The target was a glutaredoxin domain-containing protein, possibly one domain of it: MNFTVYSKDGCPYCDRIKQVLTLAKLQHVVYDLNTDFNRQEFYEEFGNGATFPQVTCNGKKLGGCTDTVHYLREHNFV

The starting binder was an antibody Fv, numbered sequentially along each chain: VH: EVQLQESGPSLVKPSQTLSLTCSVTGVSITNNFWNWIRKFPGNKFEYMGYIFNEPLTEYNPSLKSRISFTRDTSKNQFYLKLNSVTTEDTATYYCAIGIADIWGAGTTVTVSS VL: DVVMTQSPVSLPVSLGDQASISCRSSQSLVHNGEGTYLHWFLQKPGQSPKLLIYKVSERYSGVPDRFSGSGSGTDFTFKISRVEAEDLGVYFCFQESLESSTFGGGTKLEIK

Computed backbone of the complex, before any changes:
């Protein structure tokens, strides 16, 4: 499972989901706003009004921090 | 089949530490979220928190100063410690996996002099 | 803290009746375009709780289709289309969030 986190500075939920993935030893990459993408690209990808973070797993959009934690709890198994 | 079973004392004196064990069969605890939940007299549930692994643990803020979770992957068990108990900690304690889709049978703990 | 308020506290029914249970949150469970993690459990006498409905409306594996959930924002409803004796017990809603996860106060489904 390969996670991608779209993150910005000063974002507690961005920090939290990065920490969750790191501590859970789940493979992930972090893209930072204004380093790896800009807001127009972000809104084109995730929709106008989208908030940070946005997380994908193997290309599937999971949503934000809460969505991703729930995904891990639901799909963390056997 | 995943099964969870709580164990520990049924009676604890006020100010002591409550220690409970959840024993897990049918799945390894290593890569799952493990929850503690308690039910007070009068049918009120309180979510106590979870442990995934030692560094990834979250506690209910109301309990954070006196609760801790640990695990032992070699025994396939995870643990609850609740310090400085009072009669208000009298409850049935449950462990659960994941999104609380499977629960243990529960163990009733009375805090009394 | 998100307060979950269930109504009614007690719901007397006859077997075969429809049943409806309300769960209301003190604040919207929709945040930043994220999903809504509102679940329903049943605890029968002498048993541990069982998950029936998760994420508002998804039936958990093995749960009969007479059970359903709906709602959004702050107002959520759990329904049983035809009550059977095995359905008697206490129903709880539960909201899962990063800040806190909280249960409703319960609704006892009982025979008239």
């Amino acid at each position: 499972m390969n996670f991608t986190v779209y993150s910005k500075d000063g974002c507690p939920y961005c920090d939290r989901i990065k920490q969750v993935l790191t501590l859970a030893k789940l493979q992930h990459v972090v893209y930072d706003l204004n380093t790896d993408f800009n807001r127009q690209e972000f809104y084109e990808e995730f929709g106008n009004g989208a908030t940070f973070p946005q997380v994908t797993c193997n290309g599937k959009k999971l949503g934000g921090c809460t969505d991703t934690v729930h995904y891990l709890r639901e799909h963390n198994f056997v | 089949e995943v099964q969870l079973q709580e164990s520990g004392p049924s009676l604890v004196k006020p100010s002591q530490t409550l220690s409970l064990t959840c024993s897990v069969t049918g799945v390894s605890i290593t890569n799952n979220f493990w929850n503690w939940i308690r039910k007070f007299p009068g049918n009120k549930f309180e979510y106590m928190g979870y442990i995934f692994n030692e560094p990834l643990t979250e506690y209910n803020p109301s309990l954070k100063s006196r609760i801790s979770f640990t695990r032992d992957t070699s025994k396939n068990q995870f643990y609850l410690k609740l310090n400085s108990v009072t009669t208000e900690d009298t409850a049935t304690y449950y462990c659960a996996i994941g999104i609380a889709d499977i629960w243990g049978a529960g163990t009733t703990v009375t805090v009394s002099s | 803290d998100v307060v979950m308020t269930q109504s009614p506290v007690s719901l007397p029914v006859s077997l075969g009746d429809q049943a409806s249970i309300s769960c209301r949150s003190s604040q919207s469970l929709v945040h930043n375009g994220e999903g809504t993690y509102l679940h329903w459990f049943l605890q029968k006498p002498g048993q541990s709780p069982k998950l029936l409905i998760y994420k508002v409306s998804e039936r958990y594996s093995g749960v009969p289709d007479r059970f359903s959930g709906s709602g959004s924002g702050t107002d959520f409803t759990f329904k049983i289309s035809r009550v059977e004796a095995e359905d008697l017990g206490v129903y709880f809603c539960f909201q899962e969030s990063l800040e806190s996860s909280t249960f409703g106060g319960g609704t006892k489904l009982e025979i008239k």

All structures and changes in binding came from computation, not measurement.

The first mutant combined heavy-chain H:F33L and H:P55D with light-chain L:Y37E and L:L98F. On the target, whose residues carry no prefix, H:F33 had touched L72 and R73, and H:P55 had touched L23. L:Y37 had lain against T66, D67 and H70, and L:L98 against Y13, R16, C65, T66 and V69. The mutant was predicted to be a worse binder than the starting template. It docked differently, with H:L33 on V69, H:D55 on L23, L:E37 hydrogen-bonded to T66 and L:F98 on P12 and Y13. Losing two aromatic rings may have loosened the original pose.

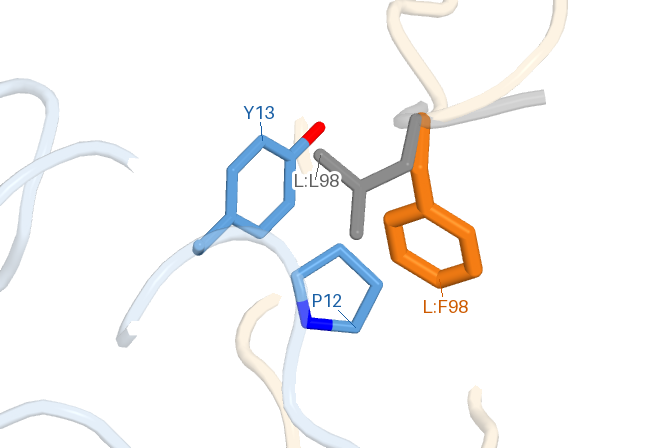
L:L98F is shown with P12 and Y13, the old side chain in gray, the new in orange and target residues in blue. These views use one predicted model apiece and draw its polar contacts as dashes; the text goes by what most predictions agree on, which may be fewer bonds.

Next came H:V27W, at a position without steady contact, and L:Y37A, at the tyrosine hydrogen-bonded to D67. Computed affinity fell steeply. H:W27 reached F77, but L:A37 only grazed T66 and H70, suggesting that the new contact could not replace the tyrosine's ring and hydroxyl.

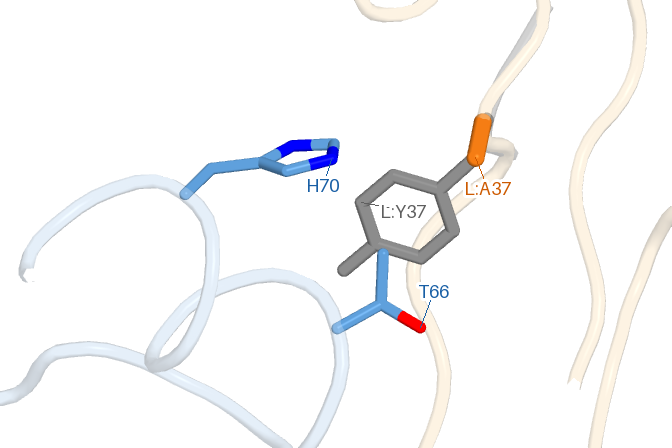
L:Y37A is shown with T66 and H70.

H:F33I and H:F52Q replaced one ring resting on L72 and R73 and another on A24. The prediction was that binding would be severely compromised. No reliable pose emerged, so a need for broad, flat side chains against these helices remained an inference.

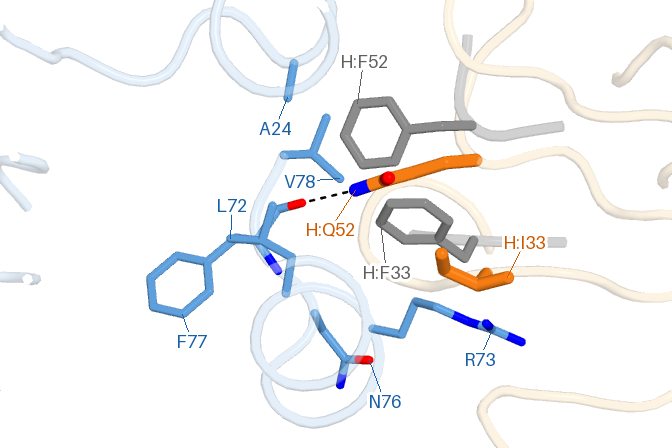
H:F33I and H:F52Q are shown with A24, L72 and R73.

H:F33W enlarged the ring on L72 and R73, while H:I99L reshaped a side chain touching H70, R73 and E74. This mutant was modelled as a far worse binder than the template. It gave no dependable pose, but since both positions stayed hydrophobic, shape probably mattered.

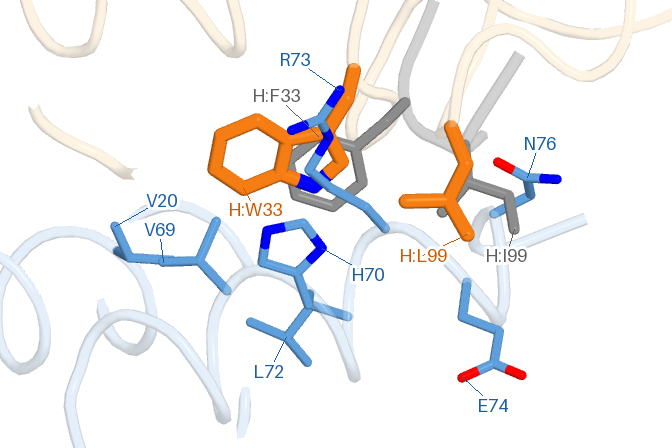
H:F33W and H:I99L are shown with H70, L72, R73 and E74.

H:N53M changed a residue hydrogen-bonded to the L23 backbone, and L:E34K one bonded to the backbone from G64 through D67. Predicted affinity fell. H:M53 rested on L23, while L:K34 hardly reached D67. Glutamate probably suited the exposed amides at the start of this helix, despite the like charge of D67.

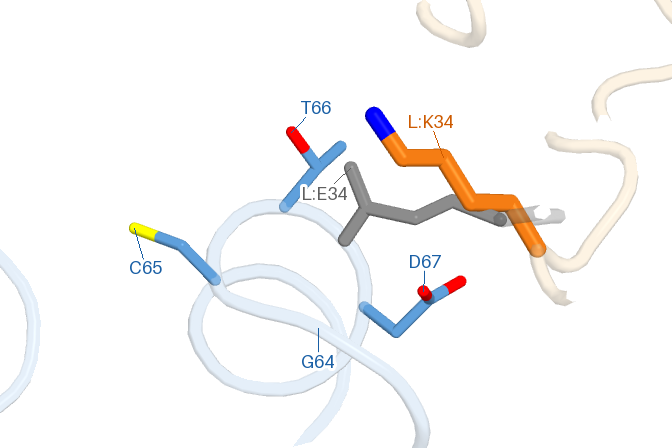
L:E34K is shown with G64, C65, T66 and D67.

H:F52L, H:E58L, L:Y37I and L:E96S altered, respectively, the A24 contact, a salt bridge to R16, the D67 hydrogen bond and a salt bridge to R73. Binding was expected to suffer greatly. The pose was uncertain, though depriving two arginines of their counter-charges was a plausible cost.

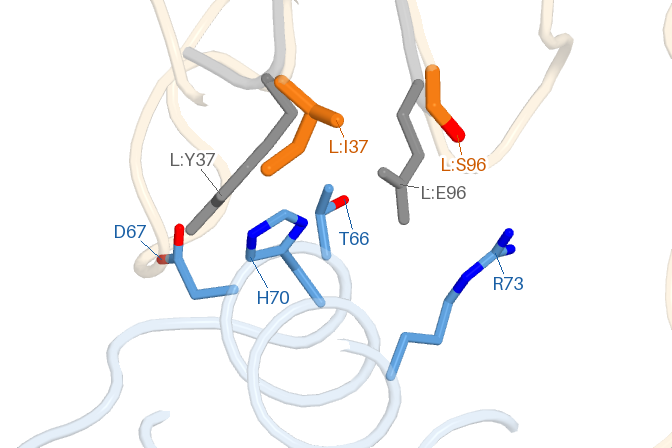
L:Y37I and L:E96S are shown with T66, D67, H70 and R73.

H:V27L and L:G33N changed two residues with no steady target contact. The mutant was predicted to be a better binder and became the template. H:L27 brushed N76 and L:N33 brushed G49, while hydrogen bonds from H:Y47 to R73 and L:N32 to T51 disappeared. Such faint new contacts did not explain the gain.

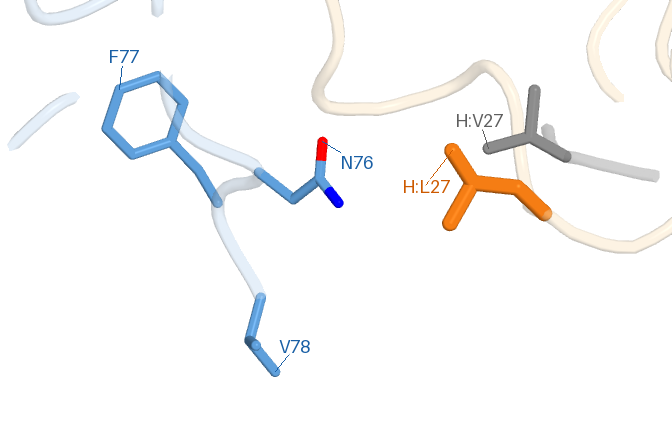
H:V27L is shown with N76, F77 and V78.

H:N31F replaced an asparagine that hydrogen-bonded to the F77 backbone and touched V78, and L:N32S one that skimmed Y13 and T51. Modelled affinity dropped sharply. No trustworthy pose resulted, but phenylalanine's inability to form side-chain hydrogen bonds may have weakened the hold on the target's tail.

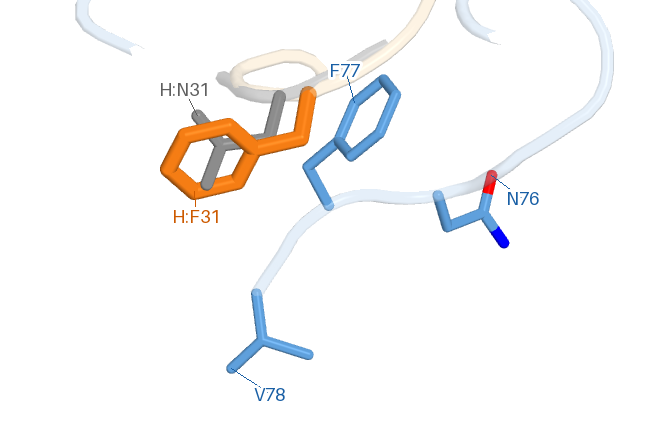
H:N31F is shown with N76, F77 and V78.

H:N32D and H:I97M, both beside N76, came with H:I99V, at a contact with R73 and E74, and L:Y37W, at the D67 hydrogen bond. Binding was predicted to be badly compromised. With no settled pose the cause stayed unclear, although tryptophan was bulkier than tyrosine and lacked its hydroxyl.

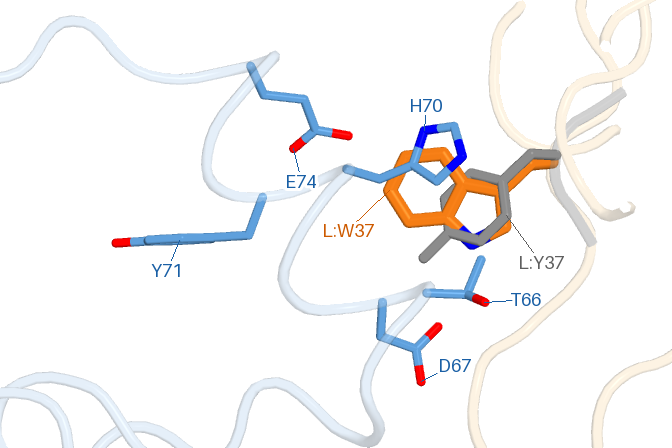
L:Y37W is shown with T66, D67 and H70.

H:F52L, H:P55V and H:L56V recast the loop covering V20, L23 and A24, and L:Y37D replaced the ring on T66 and H70. The mutant was computed to be a much worse binder. It could not be placed reliably, but thinner hydrophobic cover and a carboxylate near D67 were both possible causes.

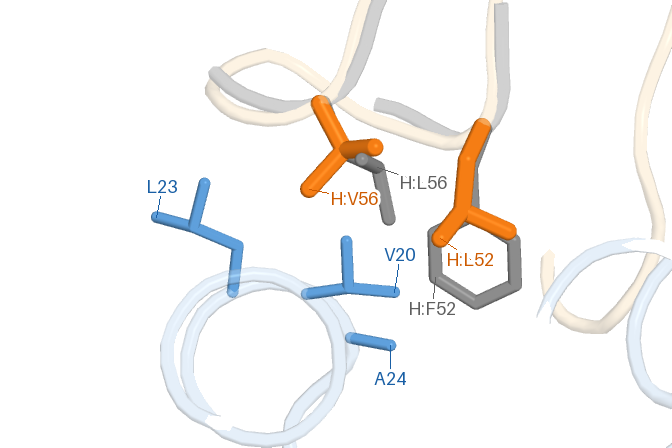
H:L56V and H:F52L are shown with V20, L23 and A24.

H:N32R and H:N53V changed asparagines contacting N76 and the L23 backbone, alongside L:V30Q and L:Y60F, at positions without steady contact. Predicted affinity stayed about level, and the template was kept. H:R32 bonded to the N76 backbone and touched V78, H:V53 lay against L23, and the light-chain pair remained unengaged. H:F33 and H:F52 also reached V78, perhaps offsetting contacts lost between H:F33 and L72 and between H:P55 and L23.

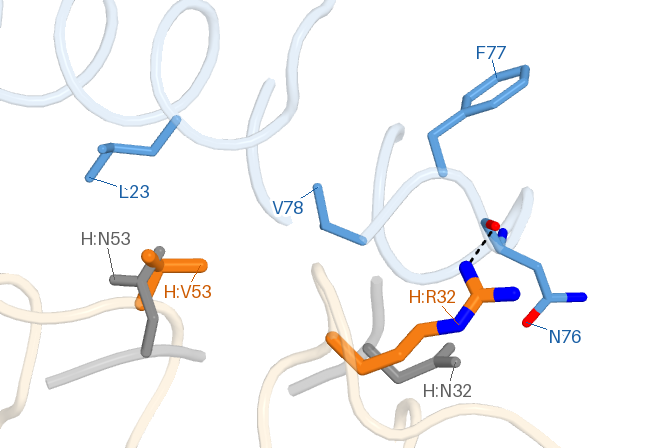
H:N32R and H:N53V are shown with L23, N76 and V78.

H:N32R, at the N76 contact, was then combined with H:W34L, L:G35S and L:E99D. The L:G35 backbone had bonded to D67, whereas H:W34 and L:E99 had no steady partner. Binding was expected to improve, and this became the template. In a shifted pose, H:R32 and H:F33 met V78 and L:D99 hydrogen-bonded to Y13, while L:S35 only grazed D67 and H:L34 stayed unengaged. The V78 and Y13 contacts may have helped, but no single mutation could be credited.

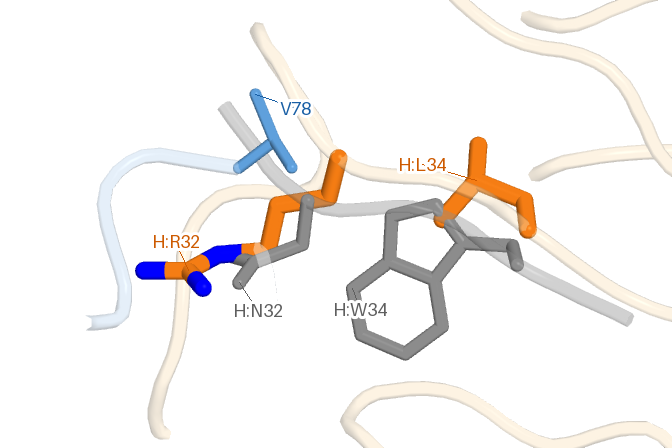
H:N32R and H:W34L are shown with V78.

H:N31D, L:H31W, L:N32I and L:Y37N altered residues whose partners included F77, T66, T51 and D67, respectively. The mutant was predicted to be a far worse binder than the template. No clear pose was found, but three of the old residues had made hydrogen bonds, which may have been disrupted.

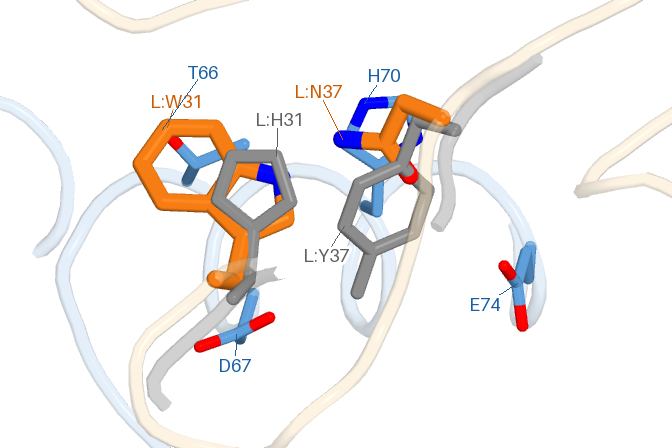
L:Y37N and L:H31W are shown with T66, D67 and H70.

H:N53V, at the hydrogen bond to the L23 backbone, was paired with L:S100T, at a position lacking steady contact. Computed affinity rose, and both mutations entered the template. H:V53 rested on L23, while H:R32 and L:E34 gained bonds to the backbones of N76 and G64. Valine plausibly suited the nonpolar L23, but its earlier appearance in a level mutant suggested that any benefit depended on context or came from L:S100T.

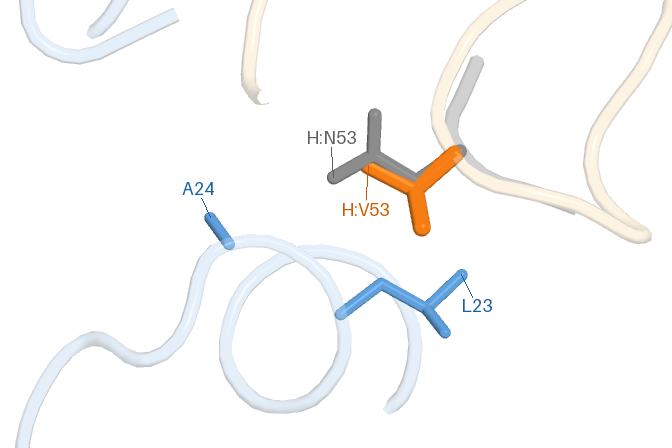
H:N53V is shown with L23 and A24.

H:F52M replaced a ring that now spanned V20, L23, A24 and V78, and L:N32S a residue whose backbone bonded to T51. Modelling indicated that binding would be heavily compromised. H:M52 only brushed V20 and A24, L:S32 had no steady partner, and H:R32 and H:F33 lost V78. Flexible methionine probably failed to hold this hydrophobic cluster together, though the serine may have contributed.

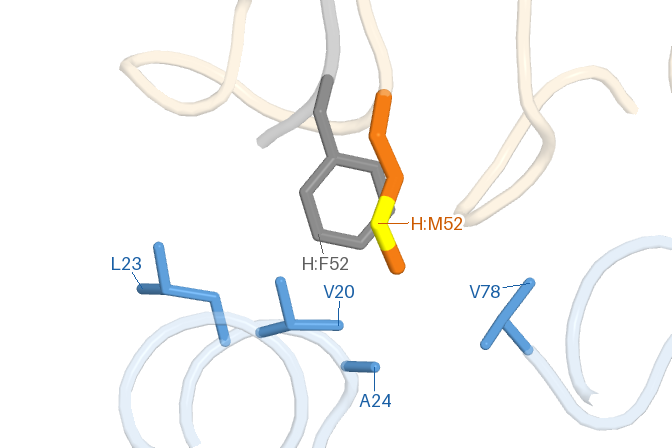
H:F52M is shown with V20, L23, A24 and V78.

H:P55G and L:S35G changed contacts with L23 and D67, while H:E58I and L:E96Y replaced the glutamates paired with R16 and R73. Predicted affinity fell far below the template's. L:G35 kept the backbone bond to D67, but H:G55 scarcely met L23, H:I58 lost contact, and L:Y96 lay on H70 and R73 without a counter-charge to offer. The two missing salt bridges were the likeliest cause.

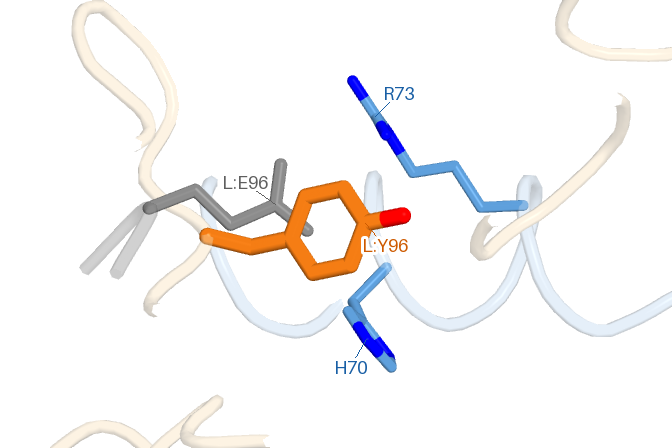
L:E96Y is shown with H70 and R73.

The best design carried H:V27L, H:N32R, H:W34L, H:N53V, L:G33N, L:G35S, L:E99D and L:S100T. It had a confidently modelled interface and was predicted to bind far better than the start: VH: EVQLQESGPSLVKPSQTLSLTCSVTGLSITNRFLNWIRKFPGNKFEYMGYIFVEPLTEYNPSLKSRISFTRDTSKNQFYLKLNSVTTEDTATYYCAIGIADIWGAGTTVTVSS VL: DVVMTQSPVSLPVSLGDQASISCRSSQSLVHNNESTYLHWFLQKPGQSPKLLIYKVSERYSGVPDRFSGSGSGTDFTFKISRVEAEDLGVYFCFQESLDTSTFGGGTKLEIK

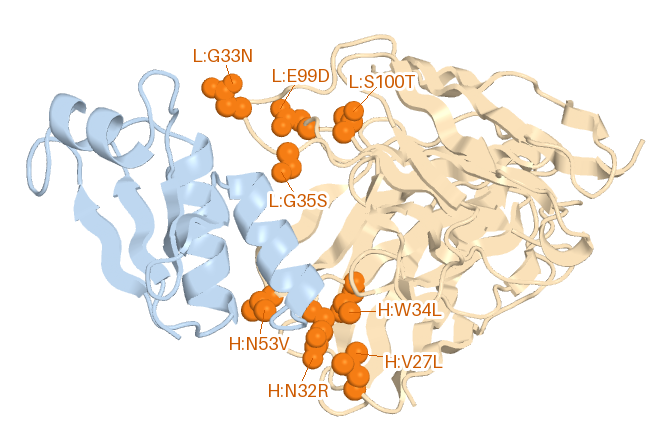
The final complex is shown with the target in pale blue, the binder in pale orange and the mutated side chains as orange spheres.

The predictions favored hydrophobic cover for V20, L23, A24, V69 and V78, supplied by H:F33 and H:F52 with H:V53 and H:P55 alongside. They favored acids opposite the target's arginines, H:E58 at R16 and L:E96 at R73. Along the helix beginning at C65, they favored L:E34 against the backbone and L:Y37 for both packing and a hydrogen bond to D67. The improved mutants kept this core and adjusted its edges, with H:R32 reaching N76 and V78 and L:D99 reaching Y13.

Because mutations always came in groups, each preference remained an inference. The predictions argued against replacing the three aromatic residues, even with other hydrophobic ones, against neutralizing or reversing the three glutamates, and against giving up the asparagines H:N31 and L:N32.